Mutating an antibody against an Adhaeribacter helix-turn-helix protein

The surface this antibody covers is made of short helices and the loops between them, with exposed leucines and glycines set among polar and charged side chains. It belongs to an HTH cro/C1-type domain-containing protein from Adhaeribacter, and the sequence shown may be just one domain. The binder is an Fv, with a heavy and a light chain. Every structure and every judgment of binding here comes from computation, and none from measurement.

Target: MNKDFDRTQLLKTALNHSSITIDELANRLGLTPILLYHNLESEEEGDQTVKAVATGLGIPTSYFEGKYYYNERGQLVPSAPK

Starting antibody: VH: QVQLQESGPGLVKPSETLSLTCTVSGGSIIKLFVFWGWIRQPPGKGLEWIGSINFVDITNYNPSLKSRVTISVDTSKNQFSLKMNSMTAADTAVYYCARAVMQFEDDDDNTLHRYFDYWGQGTLVTVSS VL: QSALTQPPSVSGAPGQRVAISCTGSSANTGGLGGFHWYQQLPRTAPKLLIYGNDQRASGVPDRFSGSQSGTSASLVITGLQPEDEADYFCQSYYFPISVVVFGTGTKVTVL

Predicted complex (target, then binder):
């Protein structure tokens, strides 16, 4: 399990760079905000929830693996090699 | 296998409210990324989506019908329901309940699908004075 | 509301190829979704035929195929058979306001 990447924090960061609220995103995905955050950290539902959230935000699924970050201009760019 | 069955009156008087129930069997109505929908088809005509609901009461309605439609879910009975107010002759149709899947592709285009994989047999509702 | 445009009817002899178009606009196909297809045999409920533009539902013969280009989609039936005589509907999903849109429907006649 990759412990360096907090899915909930990554989602909050992505929402801060988007025009959509957590309520709007969750609703469009058929979730409540509470259920979305819960499922994001779930072993059973986490991977599907990441796909759903990435799709709803229009960002790569691998963002939730730390493969991207937001630069000073608010653009999503690939992360440097570890 | 999931099965859906519509039930309710086949005859409704003008201006009255249509009330239909869909019973889900062979699977639980409590399911992530699934929506339970109502679709109607006037005789000899095409399909019109009315709306949908999921197990946490998130509803979506056809904007052209929204003002007179209410969809509800009863998870303890494994059922969902349609109410449509102010019925007119134009509302005469076969009413179907159906299960929709919301599918997310793992691709760069962020592809999202919502499609109906199981349908009830339909029930004819006639609006007649 | 808006619908996806399909030809009212197409026909072909047994063994022939027929194609059904489904034409949308950016207003009713909204950038995230694909096209899905349903077969409706006479006096029966619709049945899922193709989902995600080109994926066949379980039990659907491979003579049925789908494709998508921009805001349009196509269903192709090769080796047309008498049992393929039915109505066919396309459907899309407009994610921003969570609206399902069906096509106007196409009657396939086998000559």
């Amino acid at each position: 399990m990759n412990k360096d990447f907090d899915r909930t924090q990554l989602l909050k960061t992505a929402l801060n760079h988007s025009s959509i609220t957590i309520d709007e995103l969750a609703n469009r995905l058929g979730l409540t905000p509470i259920l979305l955050y819960h499922n994001l950290e779930s072993e059973e539902e986490g991977d599907q929830t990441v796909k759903a959230v990435a799709t709803g935000l229009g960002i790569p699924t691998s963002y939730f693996e730390g493969k991207y970050y937001y630069n000073e201009r608010g653009q999503l760019v690939p992360s440097a090699p570890k | 296998q999931v099965q859906l069955q519509e039930s309710g009156p086949g005859l409704v008087k003008p201006s009255e409210t249509l009330s239909l129930t869909c019973t889900v069997s062979g699977g639980s109505i409590i399911k992530l990324f699934v929506f339970w929908g109502w679709i109607r088809q006037p005789p000899g005509k095409g399909l019109e989506w009315i709306g949908s609901i999921n197990f946490v009461d998130i509803t979506n309605y056809n904007p052209s019908l929204k003002s007179r439609v209410t969809i509800s879910v009863d998870t303890s009975k494994n059922q969902f329901s349609l109410k449509m107010n102010s019925m007119t002759a134009a509302d005469t149709a076969v009413y179907y309940c159906a299960r929709a899947v919301m599918q997310f592709e793992d691709d760069d285009d962020n592809t999202l699908h919502r499609y109906f994989d199981y349908w009830g047999q339909g029930t004819l509702v006639t609006v007649s004075s | 509301q808006s619908a996806l445009t399909q030809p009212p009817s197409v026909s072909g002899a047994p063994g022939q190829r027929v194609a059904i178009s489904c034409t949308g606009s950016s207003a009713n196909t909204g950038g995230l979704g694909g096209f899905h297809w349903y077969q409706q045999l006479p006096r029966t409920a619709p049945k899922l035929l193709i989902y995600g533009n080109d994926q066949r539902a379980s039990g659907v013969p491979d003579r049925f195929s789908g494709s998508q280009s921009g805001t349009s989609a196509s269903l192709v039936i090769t080796g047309l058979q008498p049992e393929d005589e039915a109505d066919y509907f396309c459907q899309s999903y407009y994610f921003p306001i969570s609206v399902v849109v069906f096509g106007t429907g196409t009657k396939v006649t086998v000559l």

Residues are numbered sequentially along each chain, without an antibody numbering scheme. Each mutant is compared with the parent sequence, meaning the best design up to that point.

(1) Would heavy p.Val56Asp with light p.Gly30Val help or hurt the interaction with the target? Hurt, by prediction. In CDR-H2, heavy Val56 rests against target Thr32, whereas the aspartate only grazes it. Light position 30, in CDR-L1, has no lasting contact with either side chain. A charge without a good partner may be costly, but so may replacing a flexible glycine, and this mutant cannot separate the two.

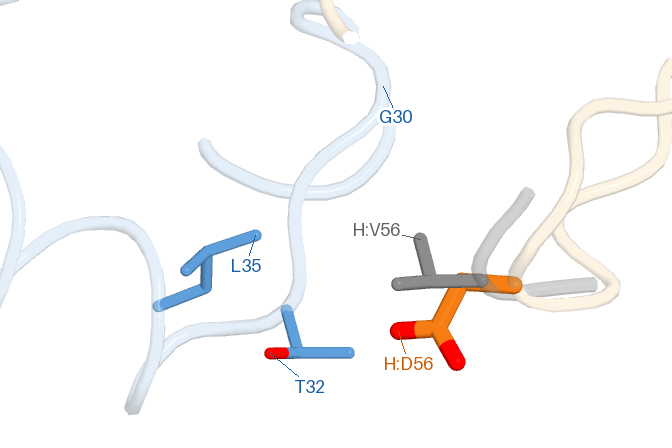
Heavy p.Val56Asp near target Gly30, Thr32 and Leu35, with the old side chain gray, the new one orange and target residues blue. Each close-up shows one of several predicted models, with close polar atoms joined by dashes; the discussion ignores those that don't recur across predictions.

(2) Verdict on heavy p.Phe33Arg, heavy p.Ile58Tyr and light p.Phe95Asp? Predicted to be highly detrimental. In the parent sequence, heavy Phe33 (CDR-H1) lies against target Leu31, Gln48 and Ala52, and heavy Ile58 (CDR-H2) covers target Asn27, Gly30 and Leu31. Light Phe95 (CDR-L3) meets target Arg28, Leu29 and Gly56. The mutant cannot be placed reliably on the target. Putting charges where rings covered nonpolar surface is a likely cause, though no single mutation can be blamed.

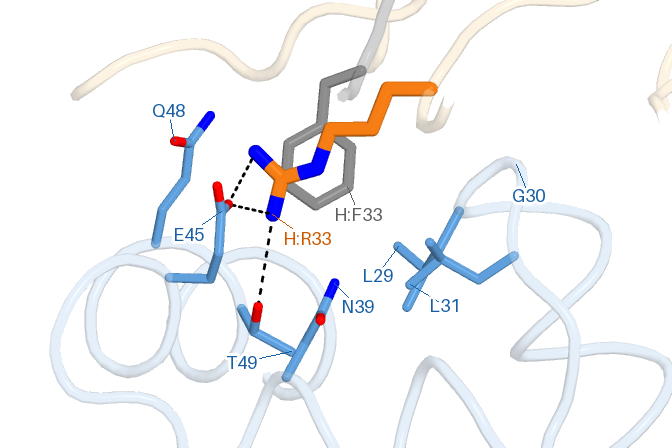
Heavy p.Phe33Arg with target Leu29, Leu31, Glu45 and Gln48.

(3) Could you tell me whether light p.Leu32Asn with light p.Ser98Ala improves affinity for the target? No, predicted affinity is about steady. Light position 32, in CDR-L1, has no lasting hold on the target before or after. Light Ser98, in CDR-L3, only brushes target Arg28, and alanine gives up that touch. Both seem too peripheral for these changes to matter, and the parent sequence stays.

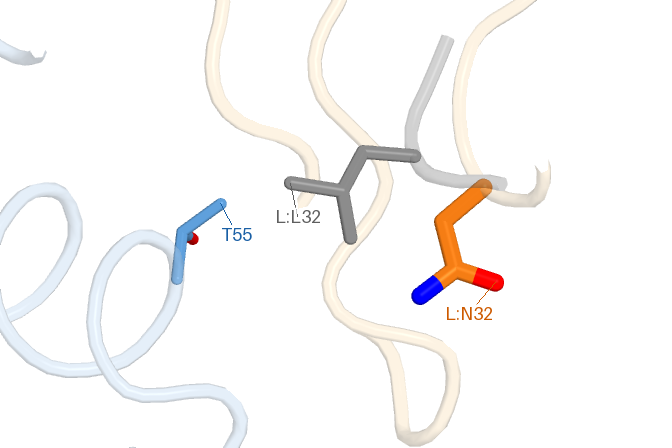
Light p.Leu32Asn shown with target Thr55.

(4) Heavy p.Ile58Gln plus heavy p.Phe104Arg: good idea or bad idea for binding? Bad idea; predicted binding drops sharply. Heavy Phe104, in CDR-H3, sits against target Leu29, Lys51, Ala52 and Thr55, while heavy Ile58 covers the turn around target Gly30. With both replaced, no dependable arrangement of the complex emerges. Polar side chains probably suit these patches poorly, and the arginine would also bring positive charge near target Lys51.

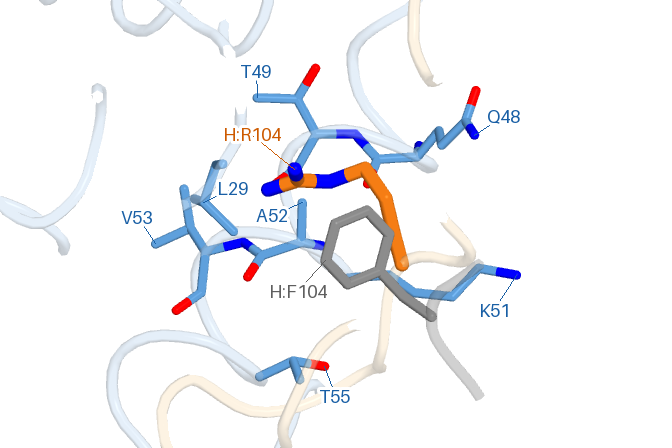
Heavy p.Phe104Arg, laid onto the parent's pose, with target Leu29, Lys51, Ala52 and Thr55.

(5) Should the mutant with heavy p.Asn54Ser, heavy p.Val56Asp and light p.Pro96Thr be considered a downgrade from the parent sequence? No, it is a predicted upgrade, and becomes the new parent sequence. In CDR-H2, heavy Ser54 keeps the asparagine's hydrogen bond to the backbone of target Gly30 and also nestles against that residue. Heavy Asp56 now hydrogen-bonds to the backbone and side chain of target Thr32, and touches target Leu31 and Leu35. Light Thr96, in CDR-L3, leans on target Arg28, which the proline scarcely reached. CDR-H1 gains contacts as CDR-H3 loses some. The same aspartate found no such bonds in the first mutant, so perhaps the smaller Ser54 lets it settle, but the credit cannot be divided.

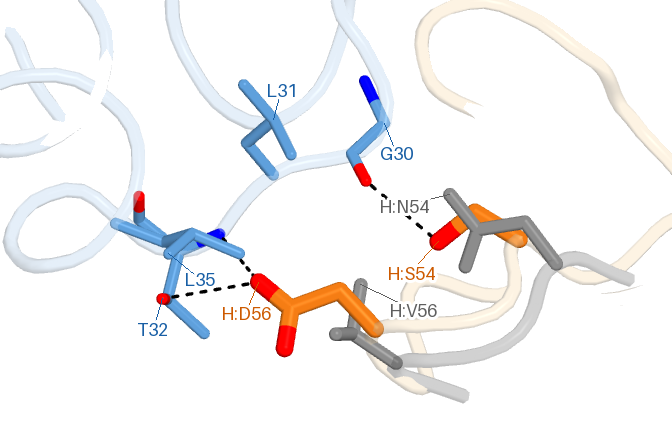
Heavy p.Val56Asp and p.Asn54Ser with target Gly30, Leu31, Thr32 and Leu35.

(6) Does the mutant with heavy p.Phe33Lys, p.Asp56Ser and p.Phe104Gln gain or lose affinity? It is predicted to lose a great deal. Heavy Phe33 had spanned target Leu29, Leu31, Gln48, Thr49 and Ala52, heavy Phe104 had met target Gln48 and Ala52, and heavy Asp56 had bonded to target Thr32. The mutant has no trustworthy placement. Removing both rings and the carboxylate probably leaves too little to hold it.

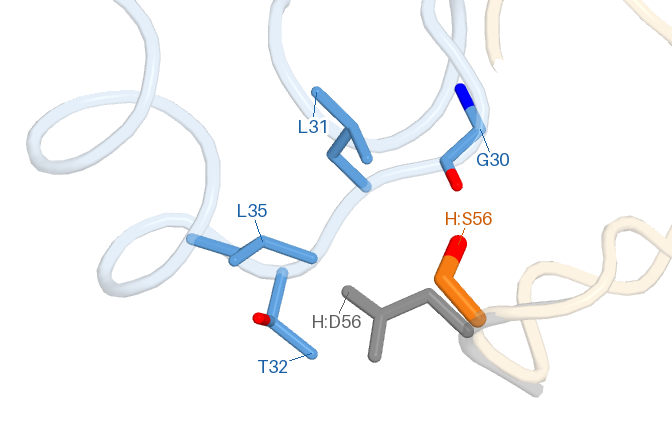
Heavy p.Asp56Ser, laid onto the parent's pose, with target Gly30, Leu31, Thr32 and Leu35.

(7) Would heavy p.Phe35Trp with heavy p.Asp107Glu help or hurt the interaction? Help, the prediction says, and both are carried forward. In CDR-H1, heavy Phe35 touched target Leu29 and Gly30; the tryptophan lies on Gly30 alone. Heavy Phe104 regains target Leu29, and light Thr96 slips off target Arg28. Heavy position 107, in CDR-H3, makes no lasting contact either way. A broad ring may suit the backbone that glycine leaves exposed, but the contacts do not clearly explain the gain, and neither mutation is tested alone.

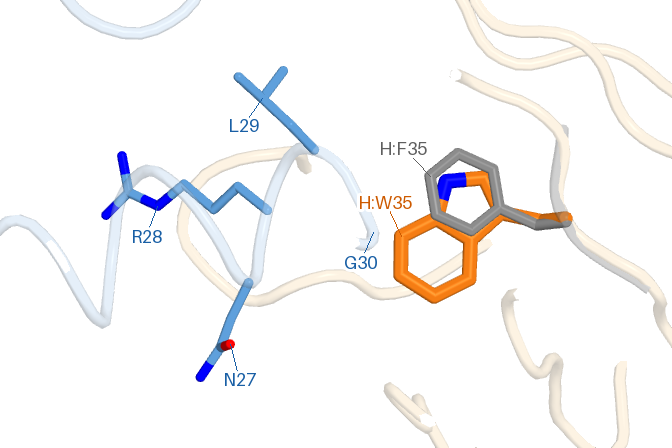
Heavy p.Phe35Trp with target Asn27, Arg28, Leu29 and Gly30.

(8) Verdict on heavy p.Leu112Val? Beneficial in the model, so it joins the parent sequence. This CDR-H3 residue rests on target Thr55 as either leucine or valine. The differences lie elsewhere: light Phe95 settles back onto target Arg28, Leu29 and Gly56, while heavy Phe33 releases target Leu31. The gain belongs to this lone mutation, plausibly because the shorter side chain keeps its contact while letting the light chain approach.

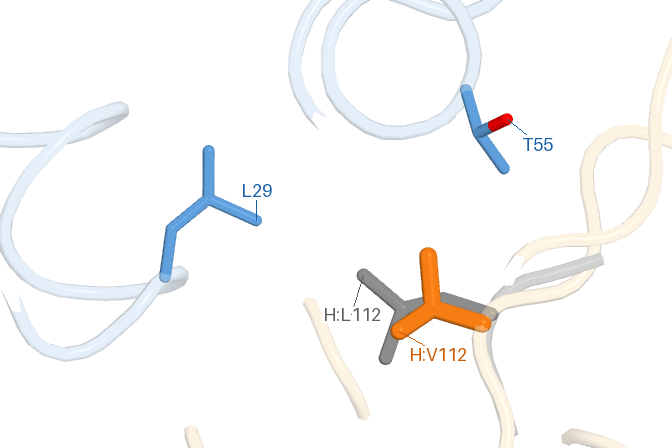
Heavy p.Leu112Val with target Leu29 and Thr55.

(9) Can you tell me whether heavy p.Asp56Phe improves affinity? No, predicted affinity falls steeply. The ring cannot make the aspartate's hydrogen bonds to target Thr32, and the antibody is modelled in a different position. There, heavy Phe56 meets target Ile20, Leu25, Arg28, Leu29, Val53, Gly56 and Leu57. These largely nonpolar contacts apparently do not make up for the original fit.

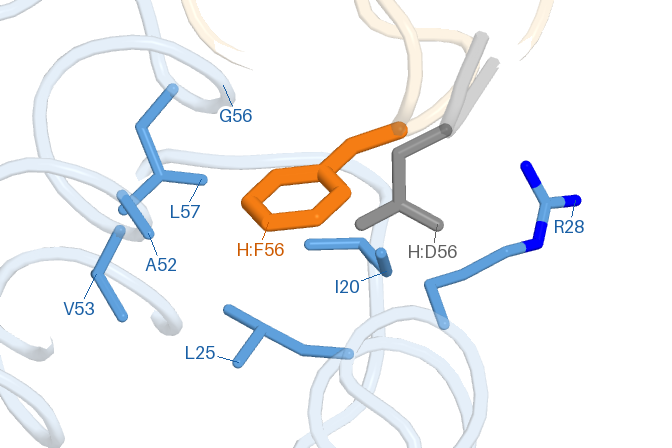
Heavy p.Asp56Phe, with the parent laid onto the mutant's pose, near target Ile20, Leu25, Arg28, Val53 and Leu57.

(10) Heavy p.Asp56Asn, heavy p.Ile58Phe and light p.Phe95Trp: good idea or bad idea? Bad idea, with much weaker binding expected. Heavy Asn56 abandons target Thr32 for a hydrogen bond to the backbone of target Gly30. Heavy Phe58 keeps the isoleucine's contacts and adds target Thr32, while light Trp95 loses target Leu29. Asparagine matches aspartate in size, so the missing charge may matter, although the larger rings could also disturb the fit.

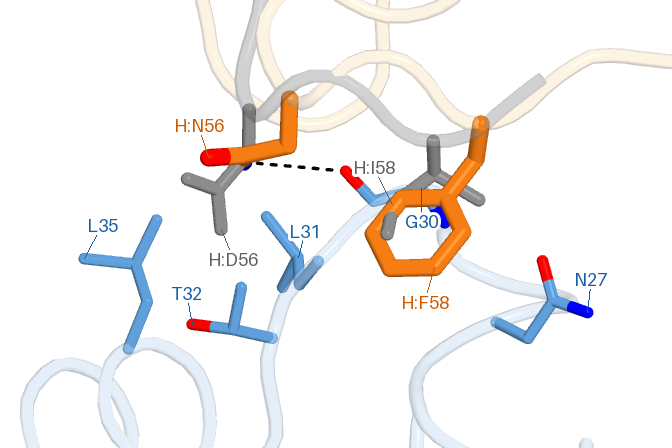
Heavy p.Ile58Phe and p.Asp56Asn with target Asn27, Gly30, Leu31 and Thr32.

(11) Is the mutant with heavy p.Leu32Val, heavy p.Ser54Ile and light p.Ser98Lys a downgrade? Yes, a large predicted downgrade. Heavy Leu32, in CDR-H1, reached target Leu31, Asn39 and Glu45; valine only skims the last two. Heavy Ile54 still touches target Gly30 but has no hydroxyl to bond with its backbone, and heavy Asp56 loses its bond to the side chain of target Thr32. Light Lys98 gains a salt bridge to target Glu24 and a hydrogen bond to target Asn27, which seemingly cannot offset those losses.

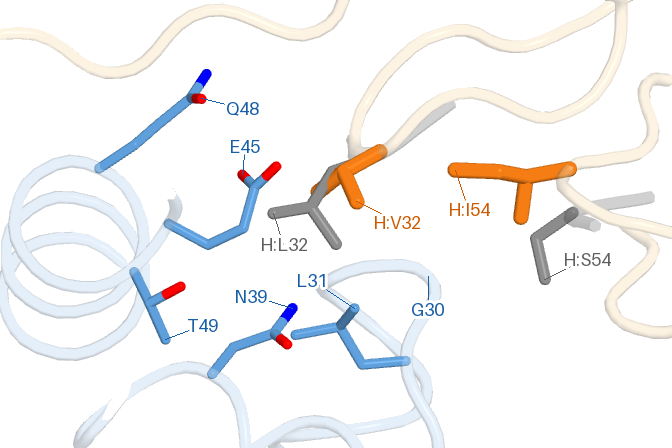
Heavy p.Leu32Val and p.Ser54Ile with target Gly30, Leu31, Asn39 and Glu45.

(12) Do heavy p.Leu32Arg, p.Ile58Tyr and p.Asn110Ser together gain or lose affinity? They lose much of the computed affinity. Heavy Arg32 forms a salt bridge with target Glu45 but leaves target Asn39. Heavy Tyr58 spreads onto target Ala26 and Thr32, and heavy Ser110, in CDR-H3, gives up the asparagine's contact with target Gly58. Heavy Phe33 also loses target Leu29 and Thr49, though it picks up Leu31. The bulkier side chains may shift the antibody out of its best seat.

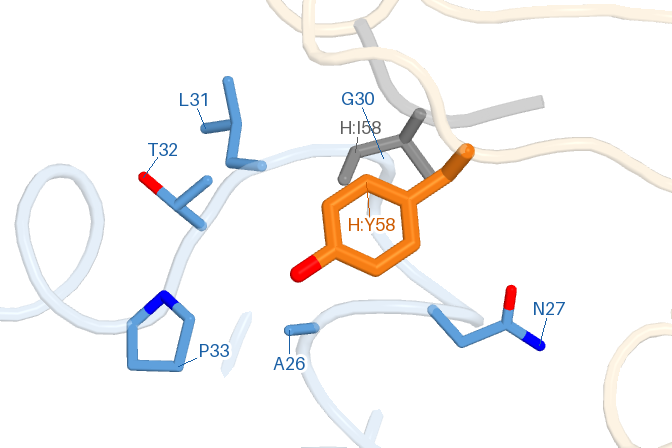
Heavy p.Ile58Tyr with target Ala26, Asn27, Gly30, Leu31 and Thr32.

(13) Would heavy p.Asp56Trp help or hurt the interaction? It is predicted to hurt badly. Tryptophan still touches target Thr32 and Leu35, but the hydrogen bonds vanish. Heavy Leu32 and Phe55 come away from target Leu31, and heavy Phe33 from target Leu29. As the only mutation, it suggests that bulk here both forfeits polar bonds and displaces neighbors.

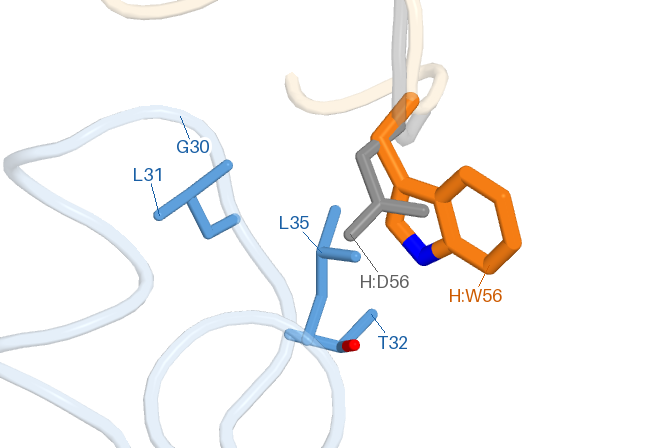
Heavy p.Asp56Trp with target Gly30, Leu31, Thr32 and Leu35.

(14) Verdict on heavy p.Phe55Tyr, p.Asp56Tyr and p.Asn110Asp? Strongly detrimental, as modelled. In CDR-H2, heavy Phe55 lay against target Leu31 and Leu35, whereas tyrosine only brushes Leu35. Heavy Tyr56 touches target Thr32 and Leu35 without hydrogen bonding, and heavy Asp110 keeps the contact with target Gly58. The result fits the other rings tried at heavy position 56, though a hydroxyl near the leucines may add to the cost.

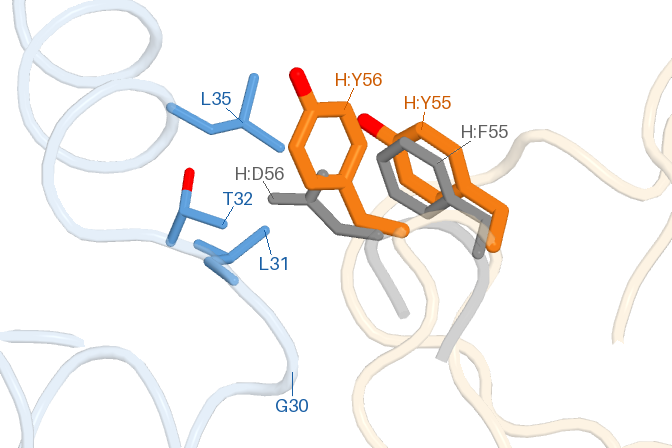
Heavy p.Asp56Tyr and p.Phe55Tyr with target Leu31, Thr32 and Leu35.

(15) Could you say whether heavy p.Asp56Asn, heavy p.Asp106Leu and light p.Phe95Leu improve affinity? No, expected affinity drops a long way. Heavy Asn56 bonds to the side chain of target Thr32 but not its backbone. In CDR-H3, heavy Leu106 trades a hydrogen bond to target Thr61 for nonpolar contact with target Lys51, Thr55 and Thr61. Light Leu95 loses target Leu29 and Gly56 and hardly reaches Arg28. Any of these changes could contribute.

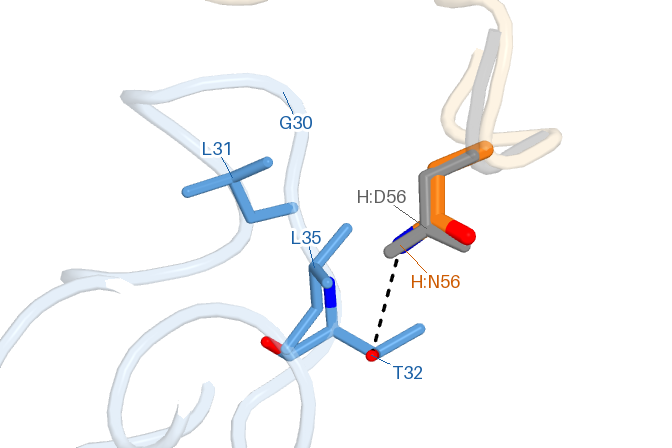
Heavy p.Asp56Asn with target Gly30, Leu31, Thr32 and Leu35.

(16) Heavy p.Asp56Asn, p.Thr111Ile and p.Val112Ala: good idea or bad idea? Bad idea; modelled binding is far weaker. Heavy Asn56 again turns from target Thr32 to the backbone of target Gly30. Heavy position 111, in CDR-H3, only skims target Thr55 with either side chain, and heavy Ala112 seems too short to keep the valine's hold on it. Asparagine never reproduces the aspartate's bonding, although it is only tried alongside other mutations.

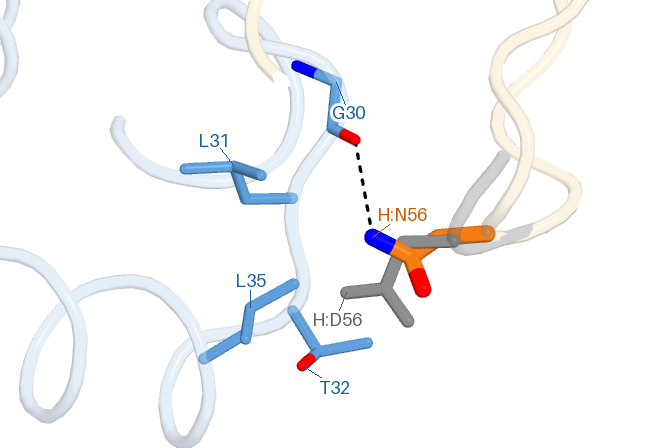
Heavy p.Asp56Asn beside target Gly30, Leu31, Thr32 and Leu35.

The best design overall is the eighth mutant, carrying heavy p.Phe35Trp, p.Asn54Ser, p.Val56Asp, p.Asp107Glu and p.Leu112Val, with light p.Pro96Thr. It is predicted to bind far better than the starting antibody, through a confidently modelled interface.

Final antibody: VH: QVQLQESGPGLVKPSETLSLTCTVSGGSIIKLFVWWGWIRQPPGKGLEWIGSISFDDITNYNPSLKSRVTISVDTSKNQFSLKMNSMTAADTAVYYCARAVMQFEDEDDNTVHRYFDYWGQGTLVTVSS VL: QSALTQPPSVSGAPGQRVAISCTGSSANTGGLGGFHWYQQLPRTAPKLLIYGNDQRASGVPDRFSGSQSGTSASLVITGLQPEDEADYFCQSYYFTISVVVFGTGTKVTVL

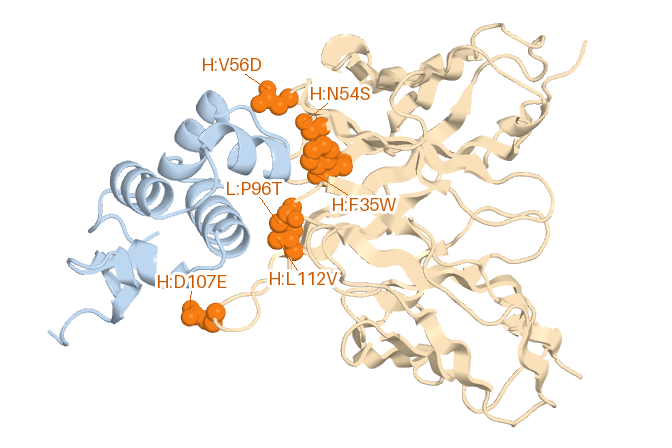
The final complex, with the target pale blue, the antibody pale orange and side chains that differ from the start as orange spheres.

What the predictions favor against this target is a precise polar grip on the loop from target Gly30 to Thr32, surrounded by nonpolar contact. Heavy position 54 suits a small hydrogen-bond donor, serine, for the target Gly30 backbone. With that serine present, heavy position 56 favors aspartate, bonded to target Thr32.

Around them, the favored design places heavy Phe33 and Phe104 against target Leu29 and Ala52, heavy Trp35 and Ile58 over target Gly30, and heavy Leu32 and Phe55 against target Leu31. Light Phe95 covers target Arg28, Leu29 and Gly56, and a compact valine at heavy position 112 suits target Thr55. Apart from that valine, these preferences rest on mutants with several changes.

The predictions argue most directly against aromatic rings at heavy position 56. They also discourage polar or charged replacements for the central phenylalanines, rings at heavy position 58, and accepting a new salt bridge at the edge in exchange for the existing fit.